Designing a nanobody against the UPF0147 protein QT00_C0002G0402

The binder covers a helical surface of the UPF0147 protein QT00_C0002G0402, where a tryptophan, an isoleucine, a methionine and a valine lie among polar and charged side chains. All structures and binding effects described here come from computer prediction, not from experiments.

The target sequence is: MCMQLVNNMEMDEINRLLDEINEDRTVPRNIRNLVQEAKNNLNGKQELPVRINSAISILDEVSNDSNIPIYSRTQIWNIVSMLEVMNERAKV

The starting nanobody is: QVQLVESGGGLVQAGGSLRLSCAASGSITDQSPLGWYRQAPGKQRELVATILVGGILLYADSVKGRFTISRDNAKNTVYLQMNSLKPEDTAVYYCRHNPIEDGEGYRYWGQGTQVTVSS

Co-folded model of the target and the binder:
Amino acid sequence: MCMQLVNNMEMDEINRLLDEINEDRTVPRNIRNLVQEAKNNLNGKQELPVRINSAISILDEVSNDSNIPIYSRTQIWNIVSMLEVMNERAKV
Amino acid sequence: QVQLVESGGGLVQAGGSLRLSCAASGSITDQSPLGWYRQAPGKQRELVATILVGGILLYADSVKGRFTISRDNAKNTVYLQMNSLKPEDTAVYYCRHNPIEDGEGYRYWGQGTQVTVSS
Repeated sequence: MCMQLVNNMEMDEINRLLDEINEDRTVPRNIRNLVQEAKNNLNGKQELPVRINSAISILDEVSNDSNIPIYSRTQIWNIVSMLEVMNERAKV
Repeated sequence: QVQLVESGGGLVQAGGSLRLSCAASGSITDQSPLGWYRQAPGKQRELVATILVGGILLYADSVKGRFTISRDNAKNTVYLQMNSLKPEDTAVYYCRHNPIEDGEGYRYWGQGTQVTVSS
């Protein structure tokens, strides 16, 4: 499978998971705003590693917020792990 | 506070195998990914393998098919079985866990264990 196609499929899944958090009304608005900022950076115009690392930085900060529901925190940690795998592929 | 101690590193010839262990001082929760990372000299730390919440296993492409991550909840330990080792696998290997119950989402890193693969 082509490296570019694998990254696009994983990016679509990551964006879907981010959207689930953004659409969850049990998640505080300030946290949903940060998740949207991470999504915007991930899908921006910079080089892929810059976009991925920018999104990870924001999501890492969000995961440390004491007001985030436990379910949402675990999802964010999974998303960060998925982004880290994608980042390693982008280096090749 | 959970402390992580990596062990099992060493010097090995290319093609050889090592099994890394990560012992935790507290309970390893299934509400955080459990992972192995590595850092070679002059390079950034990179993900090697992780067990996601929910049980899905992710591997870096460079190790897929050669490395296997696993956990033993009875021993409170995470393992990385490394087969068919290559010189480019030379790095300090770290395990990782994000404890929820401390109230802050720390990313704990252990001291690491050195793996050196000679050609």

Numbering is sequential along each chain and follows no antibody scheme. The binder meets the target with its three loops, CDR1 to CDR3, and part of its framework. Each variant makes one swap in the template, meaning the best design so far, and is compared with it.

Binder Val53, in CDR2, rests against target Thr74 and makes a backbone hydrogen bond to target Asn78. What does Val53Glu do? Predicted affinity falls sharply, and the starting design remains the template. The variant cannot be placed reliably on the target, so its contacts are unknown. A longer, charged side chain probably fits poorly where valine sits snugly.

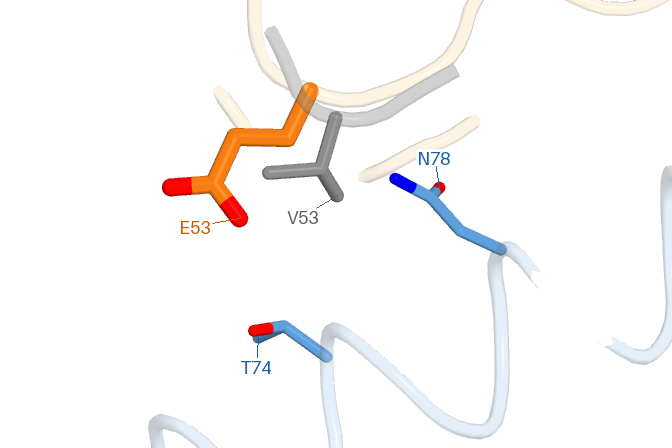
Val53Glu laid onto the template's pose near target Thr74 and Asn78, with the old side chain gray, the new one orange and target residues blue. Each close-up shows one of several predicted models, with close polar atoms joined by dashes; a bond that most other predictions lack is treated as absent in the text.

In CDR1, binder Gln31 only grazes target Ile70, Thr74 and Trp77. How does Gln31Asp fare? The swap is expected to hurt and is dropped. No dependable binding position emerges, but a negative charge may be costly beside this largely nonpolar patch.

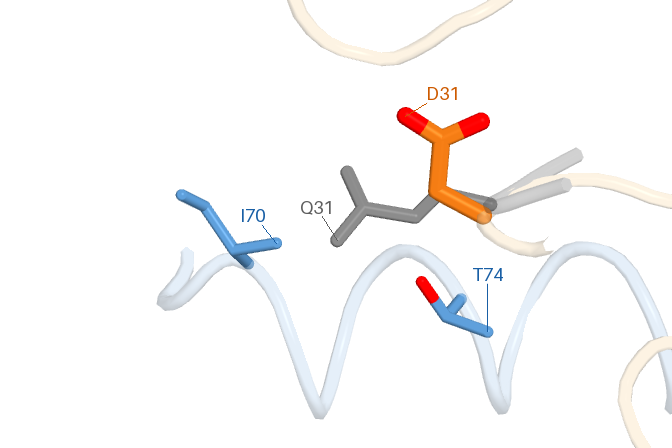
Gln31Asp with target Ile70 and Thr74.

Next door in CDR1, Ser32 lies against target Trp77. What follows from Ser32Met? Predicted binding is much weaker, so serine stays. The arrangement of the complex becomes uncertain. Methionine often suits an aromatic neighbor, but this spot may lack room for it.

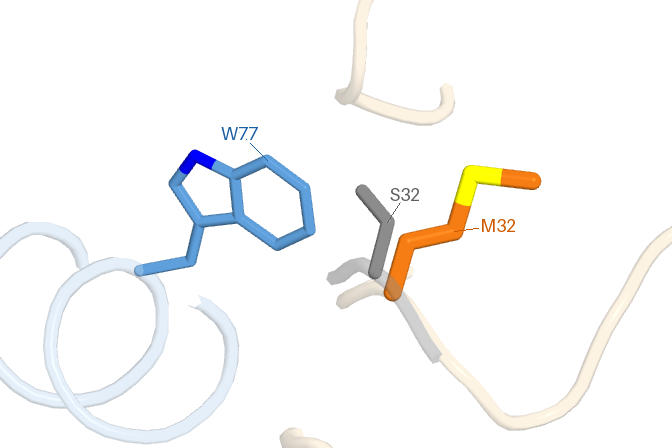
Ser32Met with target Trp77.

What if the same serine, with its contact to target Trp77, undergoes Ser32Gly? The modelled interaction gets weaker, and the template stands. Again there is no trustworthy pose to inspect. Glycine removes the side chain and frees the backbone, which could cost both the contact and some of the loop's shape.

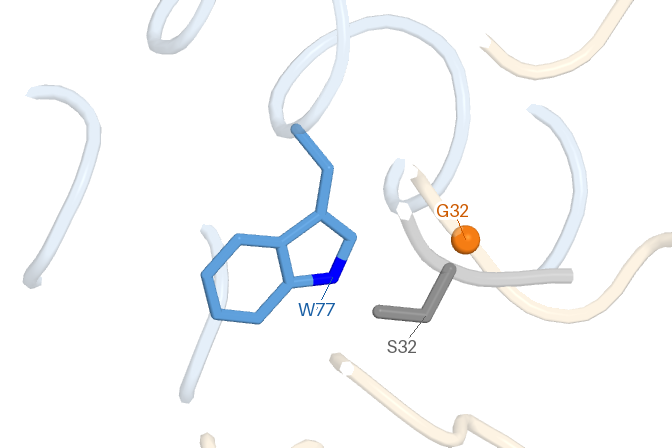
Ser32Gly with target Trp77.

Binder Pro99, in CDR3, makes only glancing contact with target Trp77. Does Pro99Val change anything? Predicted affinity rises, and this variant becomes the template. Valine still hardly reaches the tryptophan, but contacts appear elsewhere: binder Pro33 meets target Asn78, binder Leu52 meets target Met82, and binder Arg96 forms a salt bridge with target Glu84. Replacing the rigid proline may let the binder settle more comfortably.

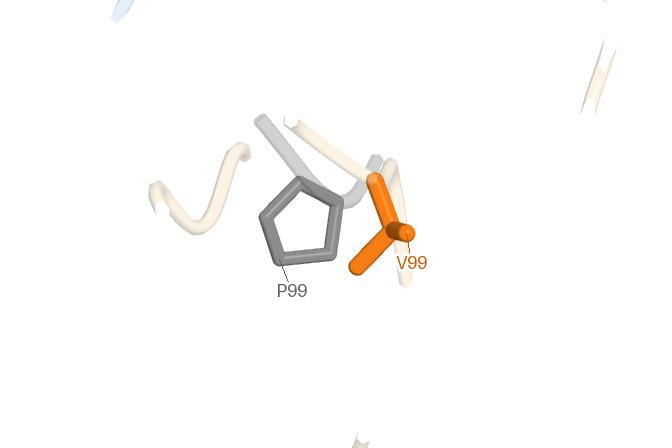
Pro99Val, with no target residue close enough to be drawn.

On this template, binder Gln31 still skims target Ile70, Thr74 and Trp77. What is the effect of Gln31Leu? Predicted binding is about the same, and the swap is not kept. Leucine nestles against Ile70, while binder Leu47 loses contact with target Ser81 and binder Arg107 loses a hydrogen bond to target Ser63. The gain and the losses may cancel.

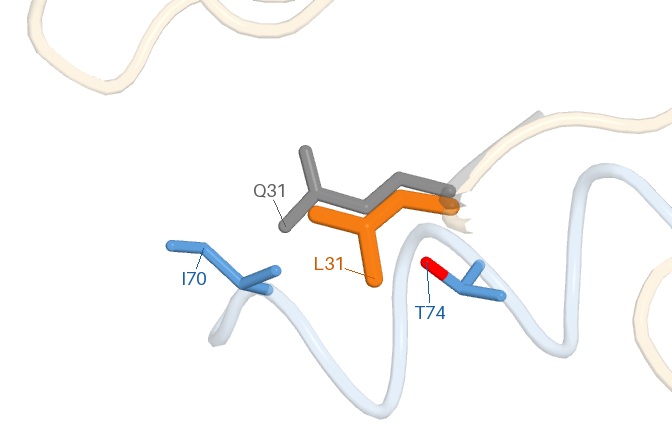
Gln31Leu with target Ile70 and Thr74.

Gly105, in the binder's CDR3, brushes target Asn64, Arg73 and Trp77. How does Gly105Tyr turn out? Predicted affinity falls, leaving the template as it is. Tyrosine presses against Arg73 and Trp77, but binder Ile100 loses its hold on Trp77, binder Gly103 its backbone hydrogen bond to Arg73, and binder Leu47 its contact with target Ser81. The large ring seems to win its place by displacing its neighbors.

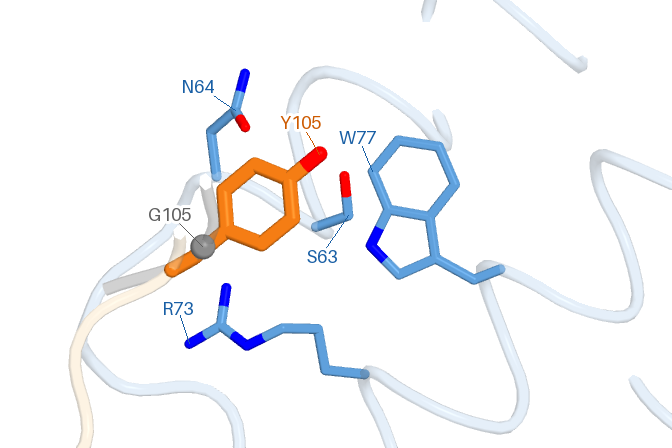
Gly105Tyr with target Ser63, Asn64, Arg73 and Trp77.

Binder Thr50, in CDR2, is just within reach of target Ser81. What comes of Thr50His? It is expected to hurt, so threonine stays. Histidine forms a hydrogen bond to Ser81, and binder Leu58 also gains contact there. However, binder Leu47, Leu52 and Val53 lose their packing against target Val85, Met82 and Asn78, respectively. The new bond probably does not repay the disturbance to these nonpolar side chains.

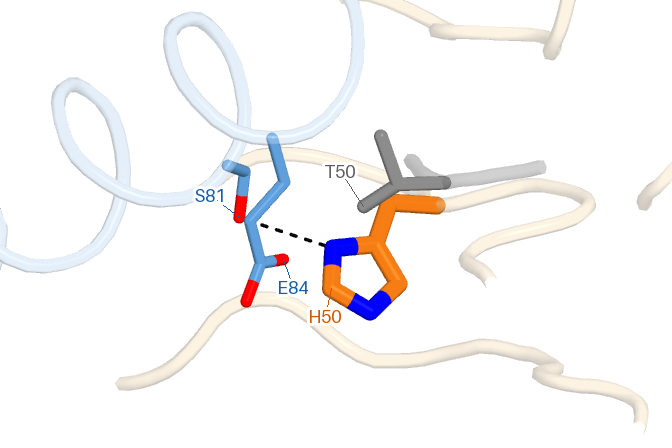
Thr50His with target Ser81 and Glu84.

Also in CDR2, Leu52 sits against target Asn78 and Met82. What happens with Leu52Arg? The modelled interaction gets far weaker, and the swap is discarded. Without a reliable pose, the reason can only be inferred: a long, charged side chain is likely a poor substitute for leucine beside a methionine.

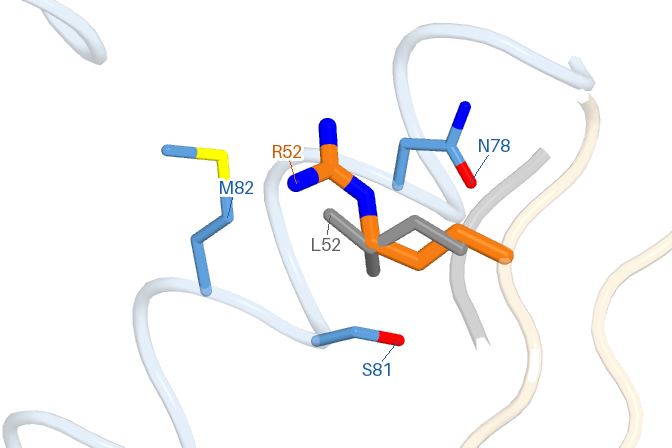
Leu52Arg with target Asn78, Ser81 and Met82.

Back in CDR1, where Ser32 leans on target Trp77, what does Ser32Asn do? Predicted affinity falls steeply, and serine is retained. Asparagine makes only faint contact with Trp77, while binder Pro33, Leu47 and Ala60 lose their packing against target Asn78, Ser81 and Glu88, respectively. Together, the swaps at this position suggest that the loop needs a small side chain, with extra bulk more damaging than no side chain at all.

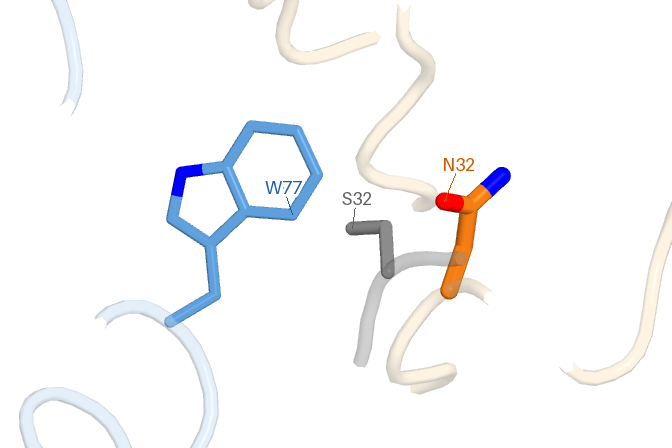
Ser32Asn with target Trp77.

Binder Gly105 remains in light contact with target Asn64, Arg73 and Trp77. How does Gly105Ala fare? Predicted binding is stronger, and the swap joins Pro99Val in the template. Alanine fits against Arg73 and Trp77, although binder Pro33 loses contact with target Asn78 and binder Arg96 loses its salt bridge to target Glu84. A methyl group reaches the same partners as tyrosine, apparently without crowding the rest of CDR3.

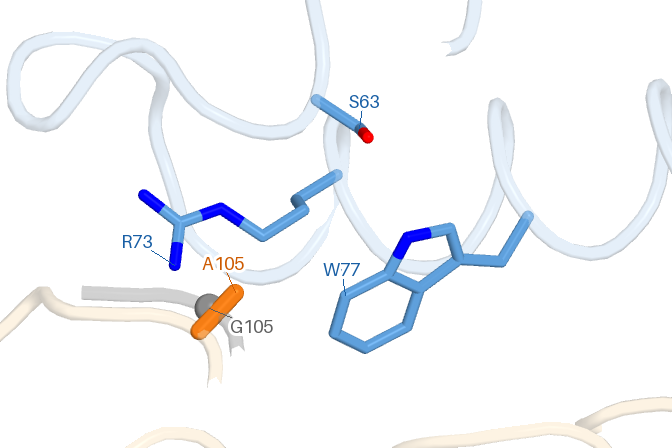
Gly105Ala with target Ser63, Arg73 and Trp77.

Ile100, in CDR3, now lies against target Ile70, Arg73 and Trp77. What is the result of Ile100Lys? The modelled interaction gets weaker, so isoleucine stays. Of those partners, lysine keeps only Arg73, bringing two positive charges together. Binder Ala105 loses its packing against Arg73 and Trp77, and binder Gly103 its backbone hydrogen bond to Arg73. Repulsion and lost packing probably outweigh new CDR1 contacts with target Thr74, Asn78 and Ser81.

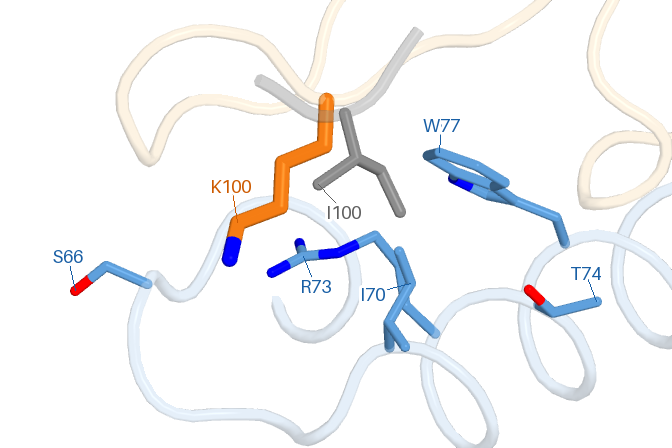
Ile100Lys with target Ser66, Ile70, Arg73, Thr74 and Trp77.

Binder Pro33, in CDR1, rests on target Trp77. What does Pro33Leu bring? The swap is expected to help and is carried forward. Leucine spans target Trp77 and Asn78, and binder Leu58 gains contact with target Ser81. Meanwhile, binder Ser32, Val53 and Ile100 give up packing against target Trp77, Asn78 and Arg73, respectively. Leucine's longer nonpolar side chain may cover this part of the helix well enough to offset those losses.

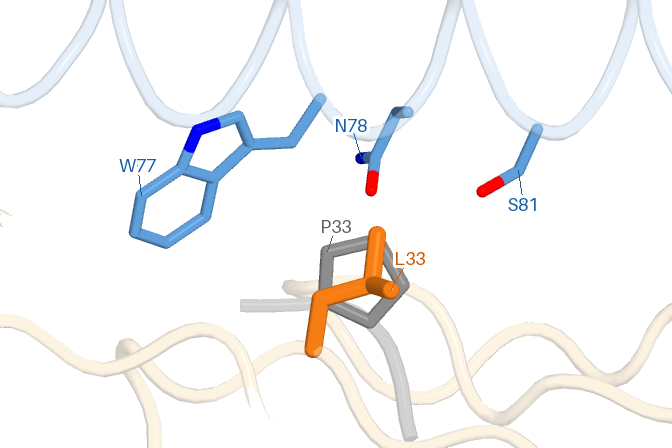
Pro33Leu with target Trp77, Asn78 and Ser81.

Asn98, in CDR3, also sits against target Trp77. What happens with Asn98Gly? Predicted affinity is essentially unchanged, and the template keeps asparagine. Glycine scarcely meets the tryptophan, and binder Leu58 loses contact with target Ser81. Binder Arg107 now lies against Trp77, however, which may compensate.

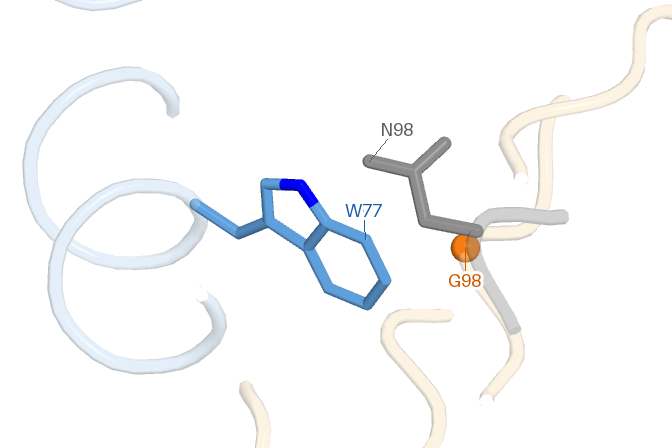
Asn98Gly with target Trp77.

Binder Thr29, in CDR1, has no lasting contact with the target. How does Thr29Ser compare? The modelled interaction holds steady, and the swap is not adopted. Serine makes no consistent contact either, so the missing methyl group probably matters little.

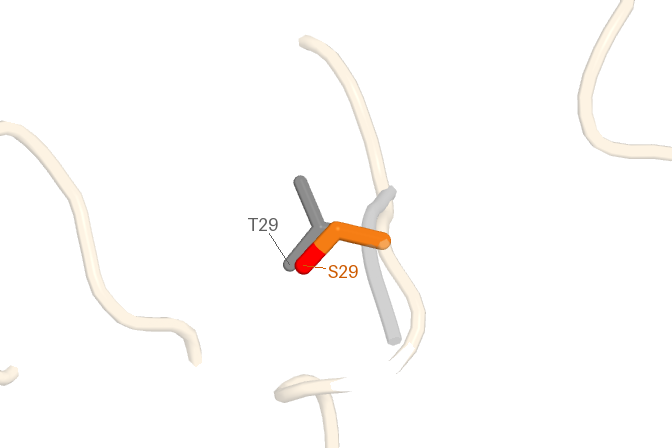
Thr29Ser, with no target residue close enough to be drawn.

With Ala105 and Leu33 now in the template, binder Gln31 still only grazes target Ile70, Thr74 and Trp77. What does Gln31Leu do in this setting? Predicted binding stays about level, and glutamine remains. Leucine again settles against Ile70, this time with no losses elsewhere. The contacts do not explain why the added packing brings no benefit.

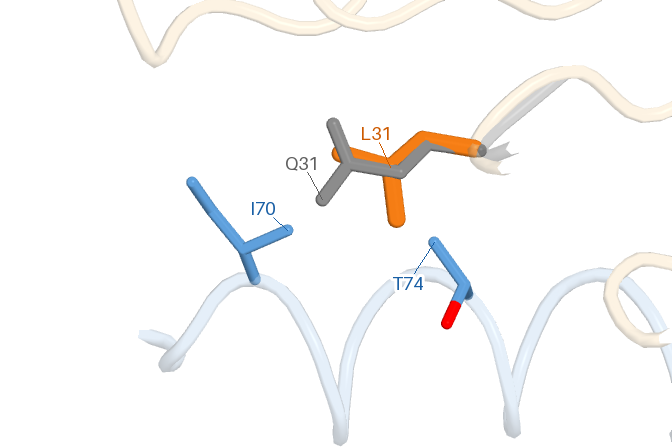
Gln31Leu with target Ile70 and Thr74.

In CDR2, Ile56 has no regular partner on the target. What follows from Ile56Thr? Predicted affinity hardly moves, and the template is unchanged. Threonine also finds no steady partner, which probably explains why a more polar side chain is tolerated.

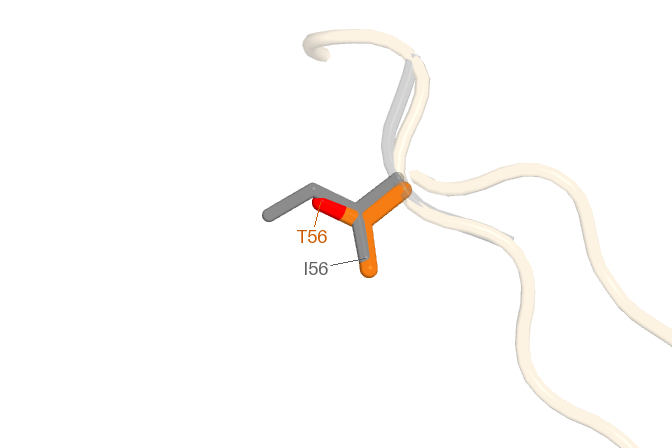
Ile56Thr, with no target residue close enough to be drawn.

The best design combines Pro33Leu, Pro99Val and Gly105Ala. Its predicted binding is far stronger than that of the starting nanobody, and its interface is modelled with confidence.

Its sequence is: QVQLVESGGGLVQAGGSLRLSCAASGSITDQSLLGWYRQAPGKQRELVATILVGGILLYADSVKGRFTISRDNAKNTVYLQMNSLKPEDTAVYYCRHNVIEDGEAYRYWGQGTQVTVSS

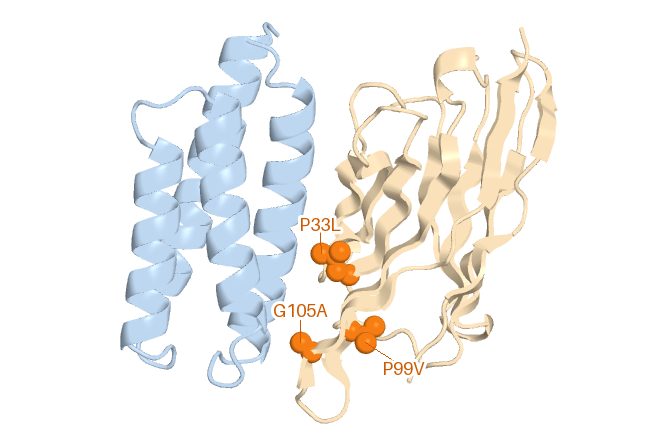
The final complex, with the target pale blue, the binder pale orange and the side chains that differ from the start as orange spheres.

The predictions favor a binder that surrounds target Trp77 with nonpolar side chains of fitting size: leucine at binder position 33, isoleucine at 100 and alanine at 105. Valine is preferred to proline at 99, probably through loop shape, and serine is the best of the residues tried at 32. In CDR2, Leu52 and Val53 hold target Asn78 and Thr74, while binder Leu58 covers target Ser81, Met82 and Val85.

Polar contacts complete the modelled interface, though no swap tests them directly. Binder Tyr37 forms a hydrogen bond to target Glu84, and binder Asp61 and Arg107 form salt bridges with target Arg89 and Asp60, respectively.

The predictions disfavor the charged residues tried at binder positions 31, 52, 53 and 100, large rings at 50 and 105, and either enlarging or removing the side chain at 32. They favor modest nonpolar additions around target Trp77 that leave most of the neighboring packing in place.